The target is the bacterial small ribosomal subunit protein uS8.

Target sequence: MAMTDTIADMLTRIRNASKAQLPVVDIPASNLKREIARVLQEKGFIKKFVVVDDGKQGVLKILLRYTKGASAIQGIQRVSTPGLRHYVDVAKLPRVRNGLGYAIISTSKGVMTDHEAREQKVGGEVLAKVW

Starting binder sequence: SEEEEIEREIRKFKQKLADRREYLRLLIEYNREEPSPGIEKAIRRQRRNIRRMKRRIRAKEAELAALQ

Predicted complex (target, then binder):
């Protein structure tokens, strides 16, 4: 079941690496995972990411961010899954930690945060929440 | 053509090399800020990978030159 939800696998790998205080986490690459990593980087949850060739789809290398030993990611949670998709329109875009965290939304205009989706007045699939 | 295919392969390998160099740069920057044996090991591994990739590109460039 975990292999059918590759985004949940990504989030689990990030969570496990953060708990272990590892500087880098390796994730099998995909366009959607790259876009999620971009959002995480833009909002300060990870330091950097890059995709490197491995002879297959590539490896997404994520350099994790820590401040005084604490992970910049306090929590990260899968929302929409293959077994139960979670779509919202603009009026129902979630708020995370009363605006201090983010929901990562897949929209017709690209992958973005709930804040950006409100600004652009688009809804979409709620992939994950991060705080 | 064979020449065009080899040229396309060289461009692909050069892009892969560029991506690896960026990863190496990020590792070095990270290690400067928060040194660790794990990052140092990763840096050494990437330097070896980059040397190998450069040799592969040079071999392909020589193959192309032989066709021209």
């Amino acid at each position: 079941m975990a292999m059918t939800d590759t985004i949940a696998d990504m989030l689990t790998r990030i969570r496990n690496a953060s708990k272990a205080q590892l500087p880098v986490v390796d994730i099998p690459a995909s366009n959607l995972k790259r876009e999620i990593a971009r959002v995480l980087q833009e909002k300060g949850f990870i330091k950097k990411f890059v995709v490197v060739d491995d002879g297959k789809q590539g490896v997404l290398k994520i350099l994790l961010r820590y401040t005084k030993g604490a992970s910049a990611i306090q929590g990260i949670q899968r929302v929409s899954t293959p077994g139960l998709r979670h779509y919202v329109d603009v009026a129902k875009l979630p708020r995370v930690r009363n605006g201090l965290g983010y929901a990562i939304i897949s929209t017709s205009k690209g992958v973005m945060t709930d804040h950006e989706a409100r600004e652009q007045k688009v809804g979409g699939e709620v992939l994950a929440k991060v705080w | 053509s064979e020449e065009e295919e080899i040229e396309r392969e060289i461009r692909k390998f050069k892009q892969k090399l560029a991506d690896r160099r960026e990863y190496l740069r990020l590792l070095i920057e990270y290690n400067r800020e928060e040194p660790s044996p794990g990052i140092e090991k990763a840096i050494r591994r990437q330097r070896r990978n980059i040397r190998r990739m450069k040799r592969r590109i040079r071999a392909k460039e020589a193959e192309l030159a032989a066709l021209q």

Every structure and every effect on binding described here is a computed prediction, and none has been measured.

The first candidate makes the mutation Y30R in helix 1 of the binder. Y30 lies against the target's P23, K47 and L63 and forms a hydrogen bond to the backbone of L64. The mutation is predicted to be strongly deleterious, so the starting design remains the running best. The complex cannot be modelled reliably with R30, which leaves no new contacts to read. Arginine can donate hydrogen bonds, but it probably substitutes poorly for a rigid ring among nonpolar side chains, and it brings positive charge close to K47.

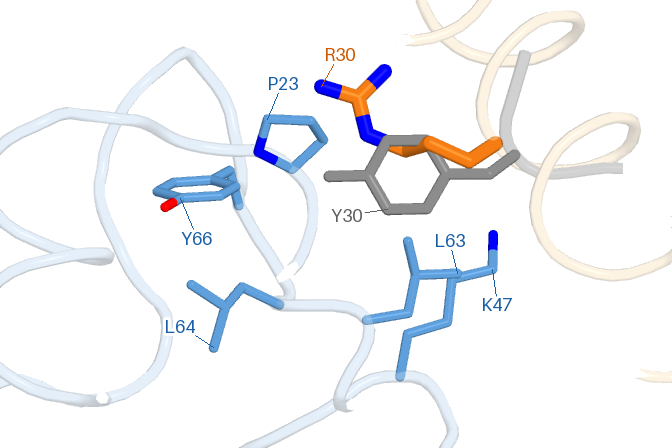
Y30R is shown with the target's P23, K47, L63, L64 and Y66, with the old side chain in gray, the new one in orange and target residues in blue. Each close-up shows one of several predicted models, with close polar atoms joined by dashes; the discussion ignores those that don't recur across predictions.

One helical turn earlier, the binder's L26 rests against the target's K48, and the next candidate tries L26W. The result is a large predicted loss. No dependable bound arrangement emerges. A plausible reading is that leucine suits the nonpolar stem of the lysine side chain, whereas the much larger indole cannot fit without displacing the helix.

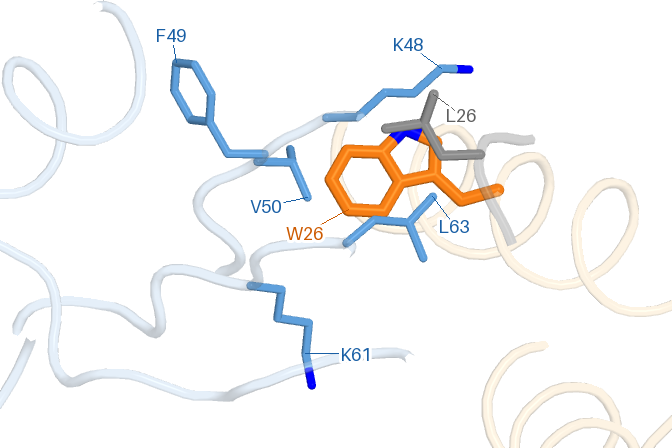
L26W is shown with the target's K48, F49, V50, K61 and L63.

Y23L changes another helix 1 residue, a tyrosine that covers V50, V52 and K61 on the target's strands. It is expected to reduce affinity sharply. Here too the binder's placement becomes uncertain. Leucine is hydrophobic but shorter and branched, so it probably cannot span the valines and the lysine stem as a flat ring does.

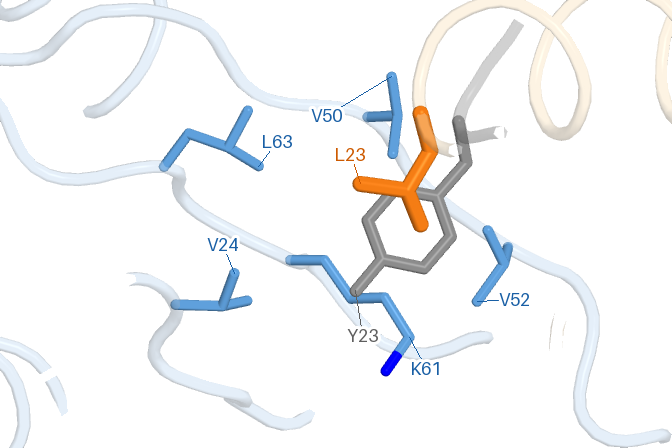
Y23L is shown with the target's V24, V50, V52, K61 and L63.

Y30K returns to the binder tyrosine that contacts the target's P23, K47 and L63 and hydrogen bonds to L64. Binding is predicted to weaken greatly. As with arginine, there is no trustworthy model of the complex. Both substitutions remove the ring and its hydroxyl while adding a positive charge, so these results cannot tell us which change matters more.

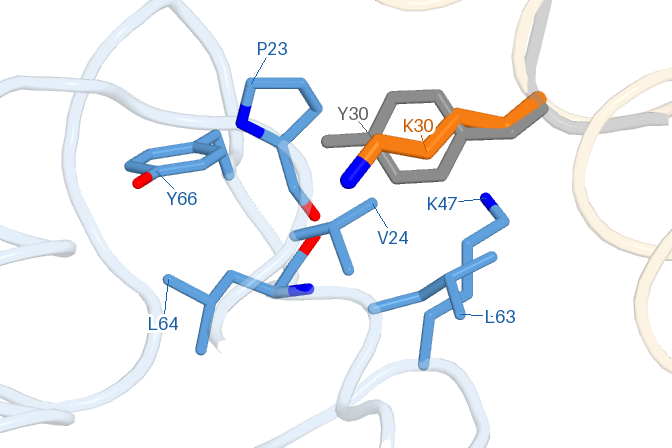
Y30K, laid onto the earlier design's pose, is shown with the target's P23, V24, K47, L63, L64 and Y66.

The binder's K16, in helix 1, leans on the target loop residue D53 and forms a salt bridge with it. The mutation K16R is predicted to be neutral, and the starting design is retained. R16 keeps both the contact and the salt bridge. The two long, positively charged side chains appear to do the same job here.

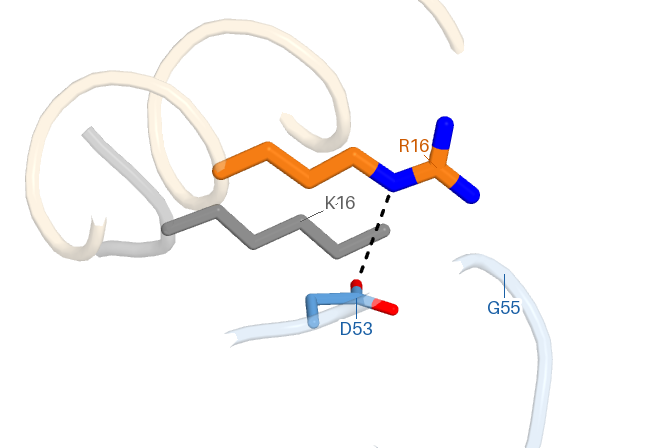
K16R is shown with the target's D53 and G55.

Next comes L27M, at a helix 1 position that only grazes the target's V24 and L63. This candidate is predicted to be very harmful. It yields no reliable binding geometry, and the faint original contacts do not explain so large an effect. Perhaps branched leucine supports neighbouring binder side chains in a way that flexible methionine does not.

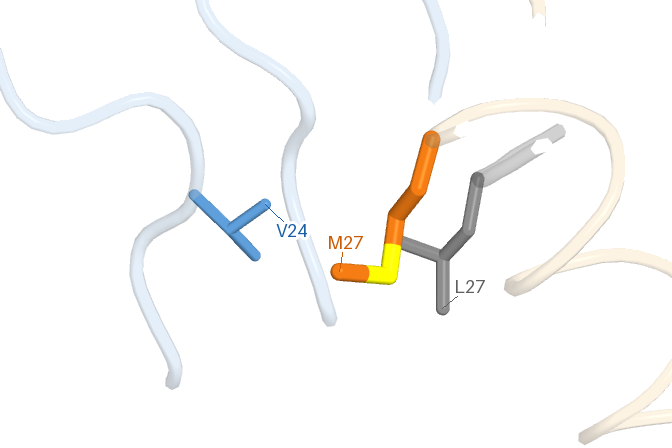
L27M is shown with the target's V24.

D19T replaces a helix 1 aspartate that lies just within reach of the target's V50, V51 and V52. The outcome is a large predicted gain, and this candidate becomes the running best. T19 sits against V52 and D53 and hydrogen bonds to the backbone of D53. Elsewhere, the binder's E22 gains contact with V50, while K16 loses its salt bridge to D53. Threonine probably suits this spot because it offers a methyl group to the valine and a hydroxyl to the backbone, without placing a negative charge beside D53. The design advances despite losing a salt bridge, so such a pair need not be essential.

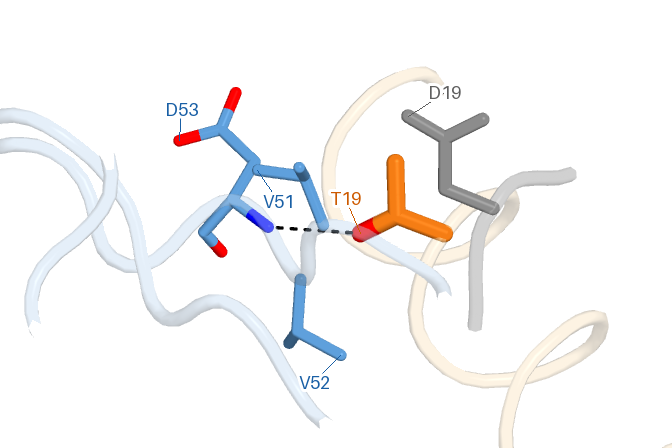
D19T is shown with the target's V51, V52 and D53.

With T19 in place, the following candidate adds A42L in helix 2, where the binder's alanine has no consistent contact with the target. The mutation is predicted to be beneficial and joins the running best. L42 reaches the target's V24, although the binder's R20 loses its firm contact with V52. The longer nonpolar side chain likely fills a gap that alanine leaves open, giving helix 2 a larger share of the interface.

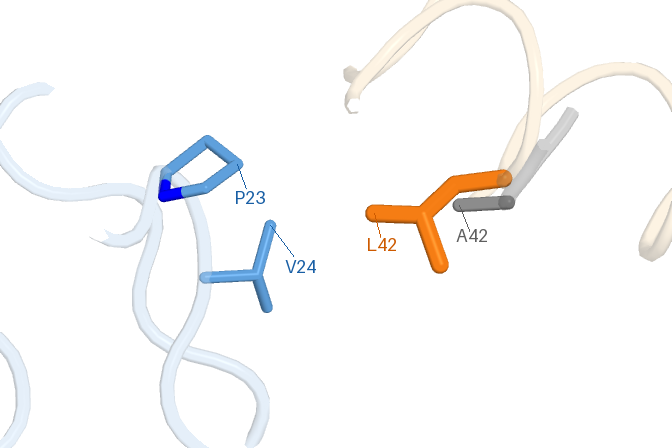
A42L is shown with the target's P23 and V24.

T19G removes the binder side chain that meets the target's V52 and D53, at the position that hydrogen bonds to the D53 backbone. Affinity is expected to fall steeply, so T19 stays. G19 merely brushes V52, and the hydrogen bond is gone. The binder's R20 regains V52, but Y23 loses a contact with V24. Glycine lacks the charge of aspartate just as threonine does, which suggests that threonine contributes through its own interactions. Glycine may also make the helix less stable.

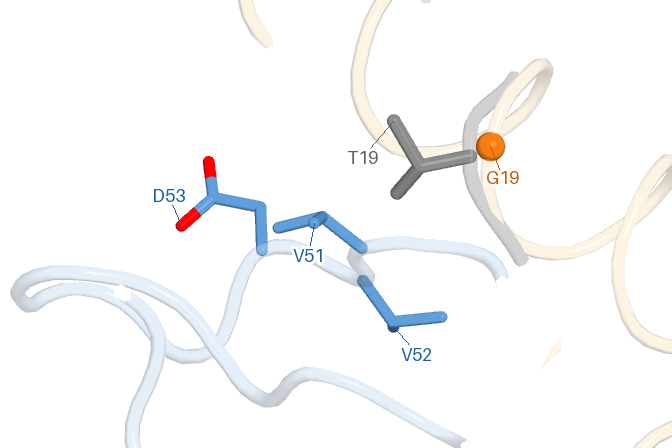
T19G is shown with the target's V51, V52 and D53.

The next candidate combines Q15F, E33L and E34I. In helix 1 of the binder, Q15 has only a glancing contact with the target's D53, and E33 forms a salt bridge with K47. E34, in the following loop, skims K47 and Y66. Together the mutations are predicted to be strongly harmful, and none is kept. F15 settles against D53, but L33 hardly reaches K47 and I34 has no stable partner. The binder's T19 also loses its close fit against D53, while R20 gains V52. Removing acidic side chains near K47 is a plausible cause, though no single mutation can be blamed.

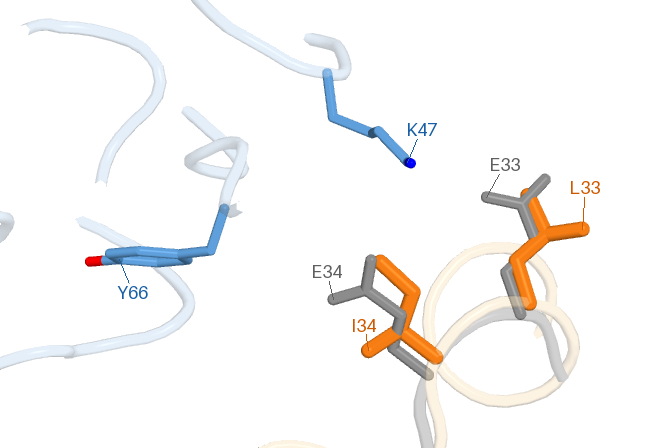
E33L and E34I are shown with the target's K47 and Y66.

F13Y adds a hydroxyl to a helix 1 residue that makes no lasting contact with the target. It is predicted to be harmless but no help, and the running best is unchanged. Y13 likewise stays clear of the target, as one might expect for a conservative change outside the interface.

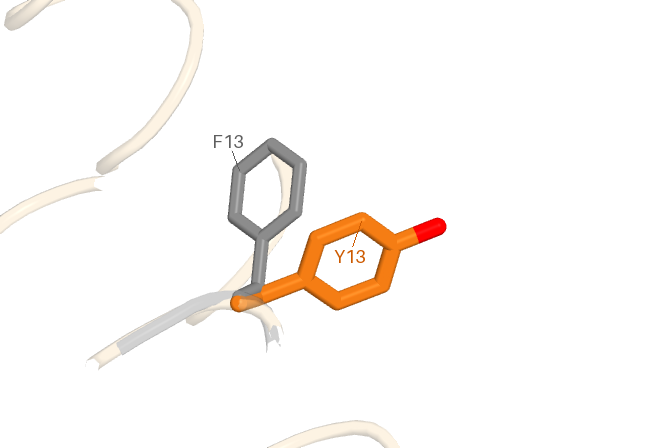
F13Y is shown with no target residue close enough to be drawn.

In the running best, the binder's Y30 contacts the target's L63 and retains its hydrogen bond to the L64 backbone. Y30L puts an uncharged, nonpolar side chain there. It is predicted to weaken binding considerably. L30 lies against K47 and L63, but the hydrogen bond disappears. Taken with arginine and lysine, this suggests that charge is not the only problem at this position. The site seems to need tyrosine's combination of a ring and a well-placed hydroxyl.

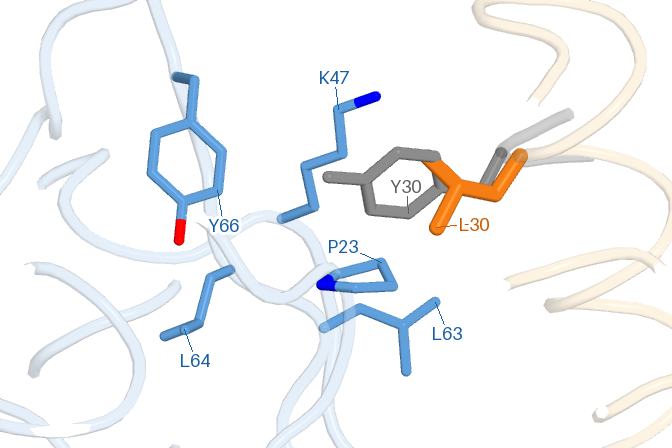
Y30L is shown with the target's P23, K47, L63, L64 and Y66.

L27E places an acidic group at the binder position that lightly touches the target's V24 and L63. The predicted loss is large. The binder again has no well-defined placement. Burying a carboxylate near nonpolar residues would be costly, but uncharged methionine also fares badly here. The shape of leucine may therefore matter, in a way that its target contacts alone do not reveal.

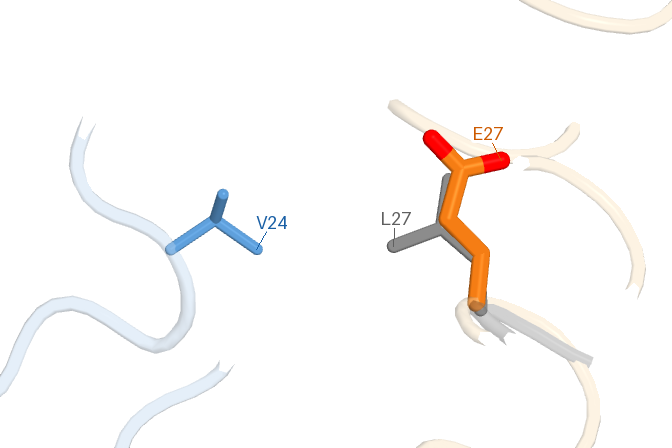
L27E, laid onto the earlier design's pose, is shown with the target's V24.

E34P alters the binder loop residue at the fringe of the target's K47 and Y66. The mutation is predicted to be deleterious, though less severely than the preceding one, and is left out. P34 has no persistent contact with the target. Proline may constrain the loop unfavourably, or the glutamate may offer a loose attraction to K47. Either would also be compatible with the earlier candidate containing E34I.

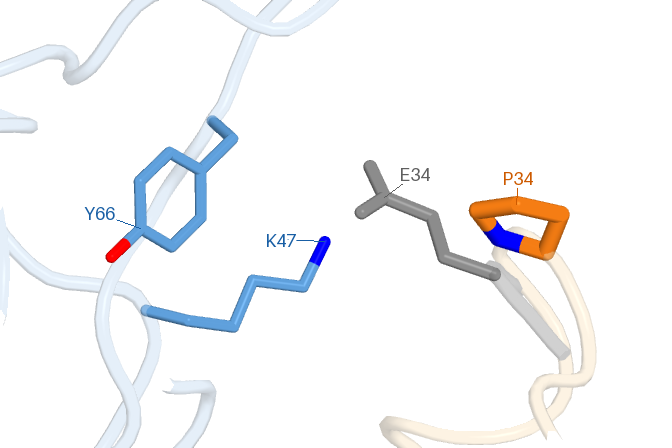
E34P is shown with the target's K47 and Y66.

Another candidate brings together Q15R, K16M and G38M. In helix 1 of the binder, Q15 grazes the target's D53, and K16 still rests on D53 without a salt bridge. G38, in helix 2, has no regular target contact. The combination is expected to enhance affinity, and all three mutations enter the running best. M16 extends along D53, D54 and G55, and M38 meets L22 and P23, while R15 has no steady partner. The methionines probably help by covering more of the target's loops on either side of the central strands. Since the mutations arrive together, their individual contributions are unknown.

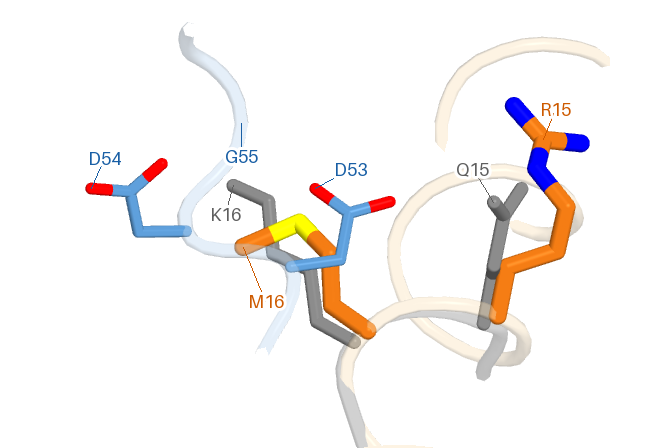
Q15R and K16M are shown with the target's D53, D54 and G55.

M16N, R20Q and E33K are then tried together in helix 1. The binder's M16 spans the target's D53, D54 and G55, R20 makes only slight contact with V52, and E33 pairs with K47. This set is predicted to be highly deleterious and is not carried forward. N16 reaches only D53, Q20 moves against V52, and K33 has no stable target contact. The binder's M38 also loses L22. Shorter reach at position 16 and a positive charge near K47 could both contribute, but the effects cannot be separated.

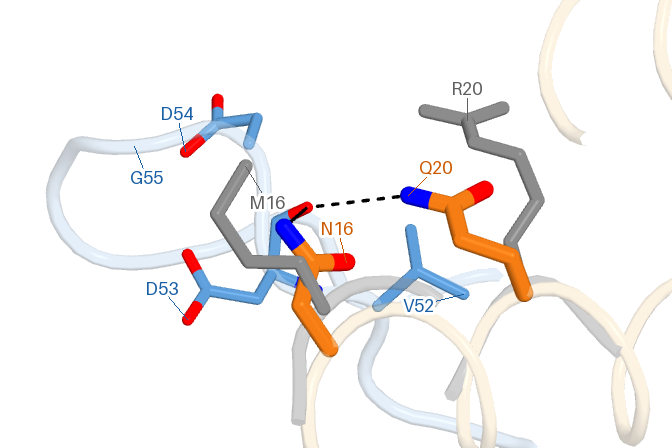
M16N and R20Q are shown with the target's V52, D53, D54 and G55.

M16F changes only the binder methionine lying along the target's D53, D54 and G55. The result is a predicted loss, so M16 stays. F16 contacts the same residues, and the binder's R20 even gains a contact with V52 and a hydrogen bond to the D53 backbone. The contacts do not account for this outcome. A rigid ring may simply adapt to the polar loop less well than a flexible chain.

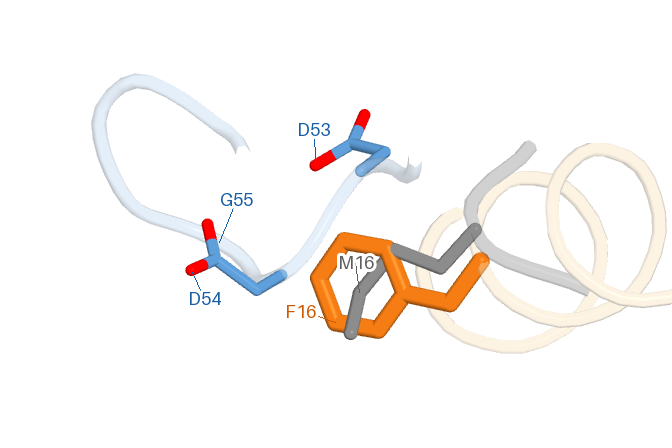
M16F is shown with the target's D53, D54 and G55.

The best design overall carries Q15R, K16M, D19T, G38M and A42L. It is predicted to bind much more strongly than the starting design, and its interface is modelled with confidence.

Final binder sequence: SEEEEIEREIRKFKRMLATRREYLRLLIEYNREEPSPMIEKLIRRQRRNIRRMKRRIRAKEAELAALQ

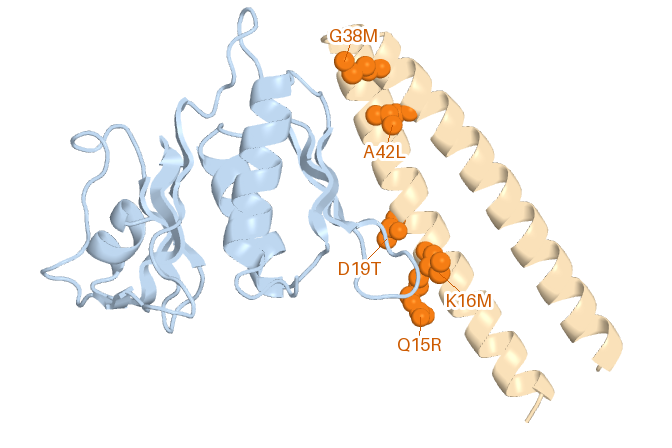
The whole final complex is shown with the target in pale blue, the binder in pale orange and the side chains that differ from the start as orange spheres.

For this target, the predictions favor a helix lying across the strands, anchored by tyrosines. The binder's Y23 covers the target's V24, V50, V52 and K61, while Y30 meets P23, K47 and L63 and hydrogen bonds to the L64 backbone. Between them, leucine is preferred at binder positions 26 and 27, even though L27 makes little direct contact. Position 19 favors threonine, which is small, uncharged and able both to touch V52 and to hydrogen bond to the D53 backbone. Nearby, the binder's E22 rests on V50.

At the edges, the predictions favor nonpolar reach from helix 2, with L42 against the target's V24 and both M38 and I39 against P23. A long, flexible side chain appears to suit binder position 16, along the loop from D53 to G55. Glutamate at position 33 seems worth keeping opposite K47, although it is only ever changed alongside other residues. The changes predicted to be worth avoiding are replacing either anchoring tyrosine with leucine, a positive charge at 30, tryptophan at 26, methionine or glutamate at 27, glycine or aspartate at 19, phenylalanine at 16 and proline at 34.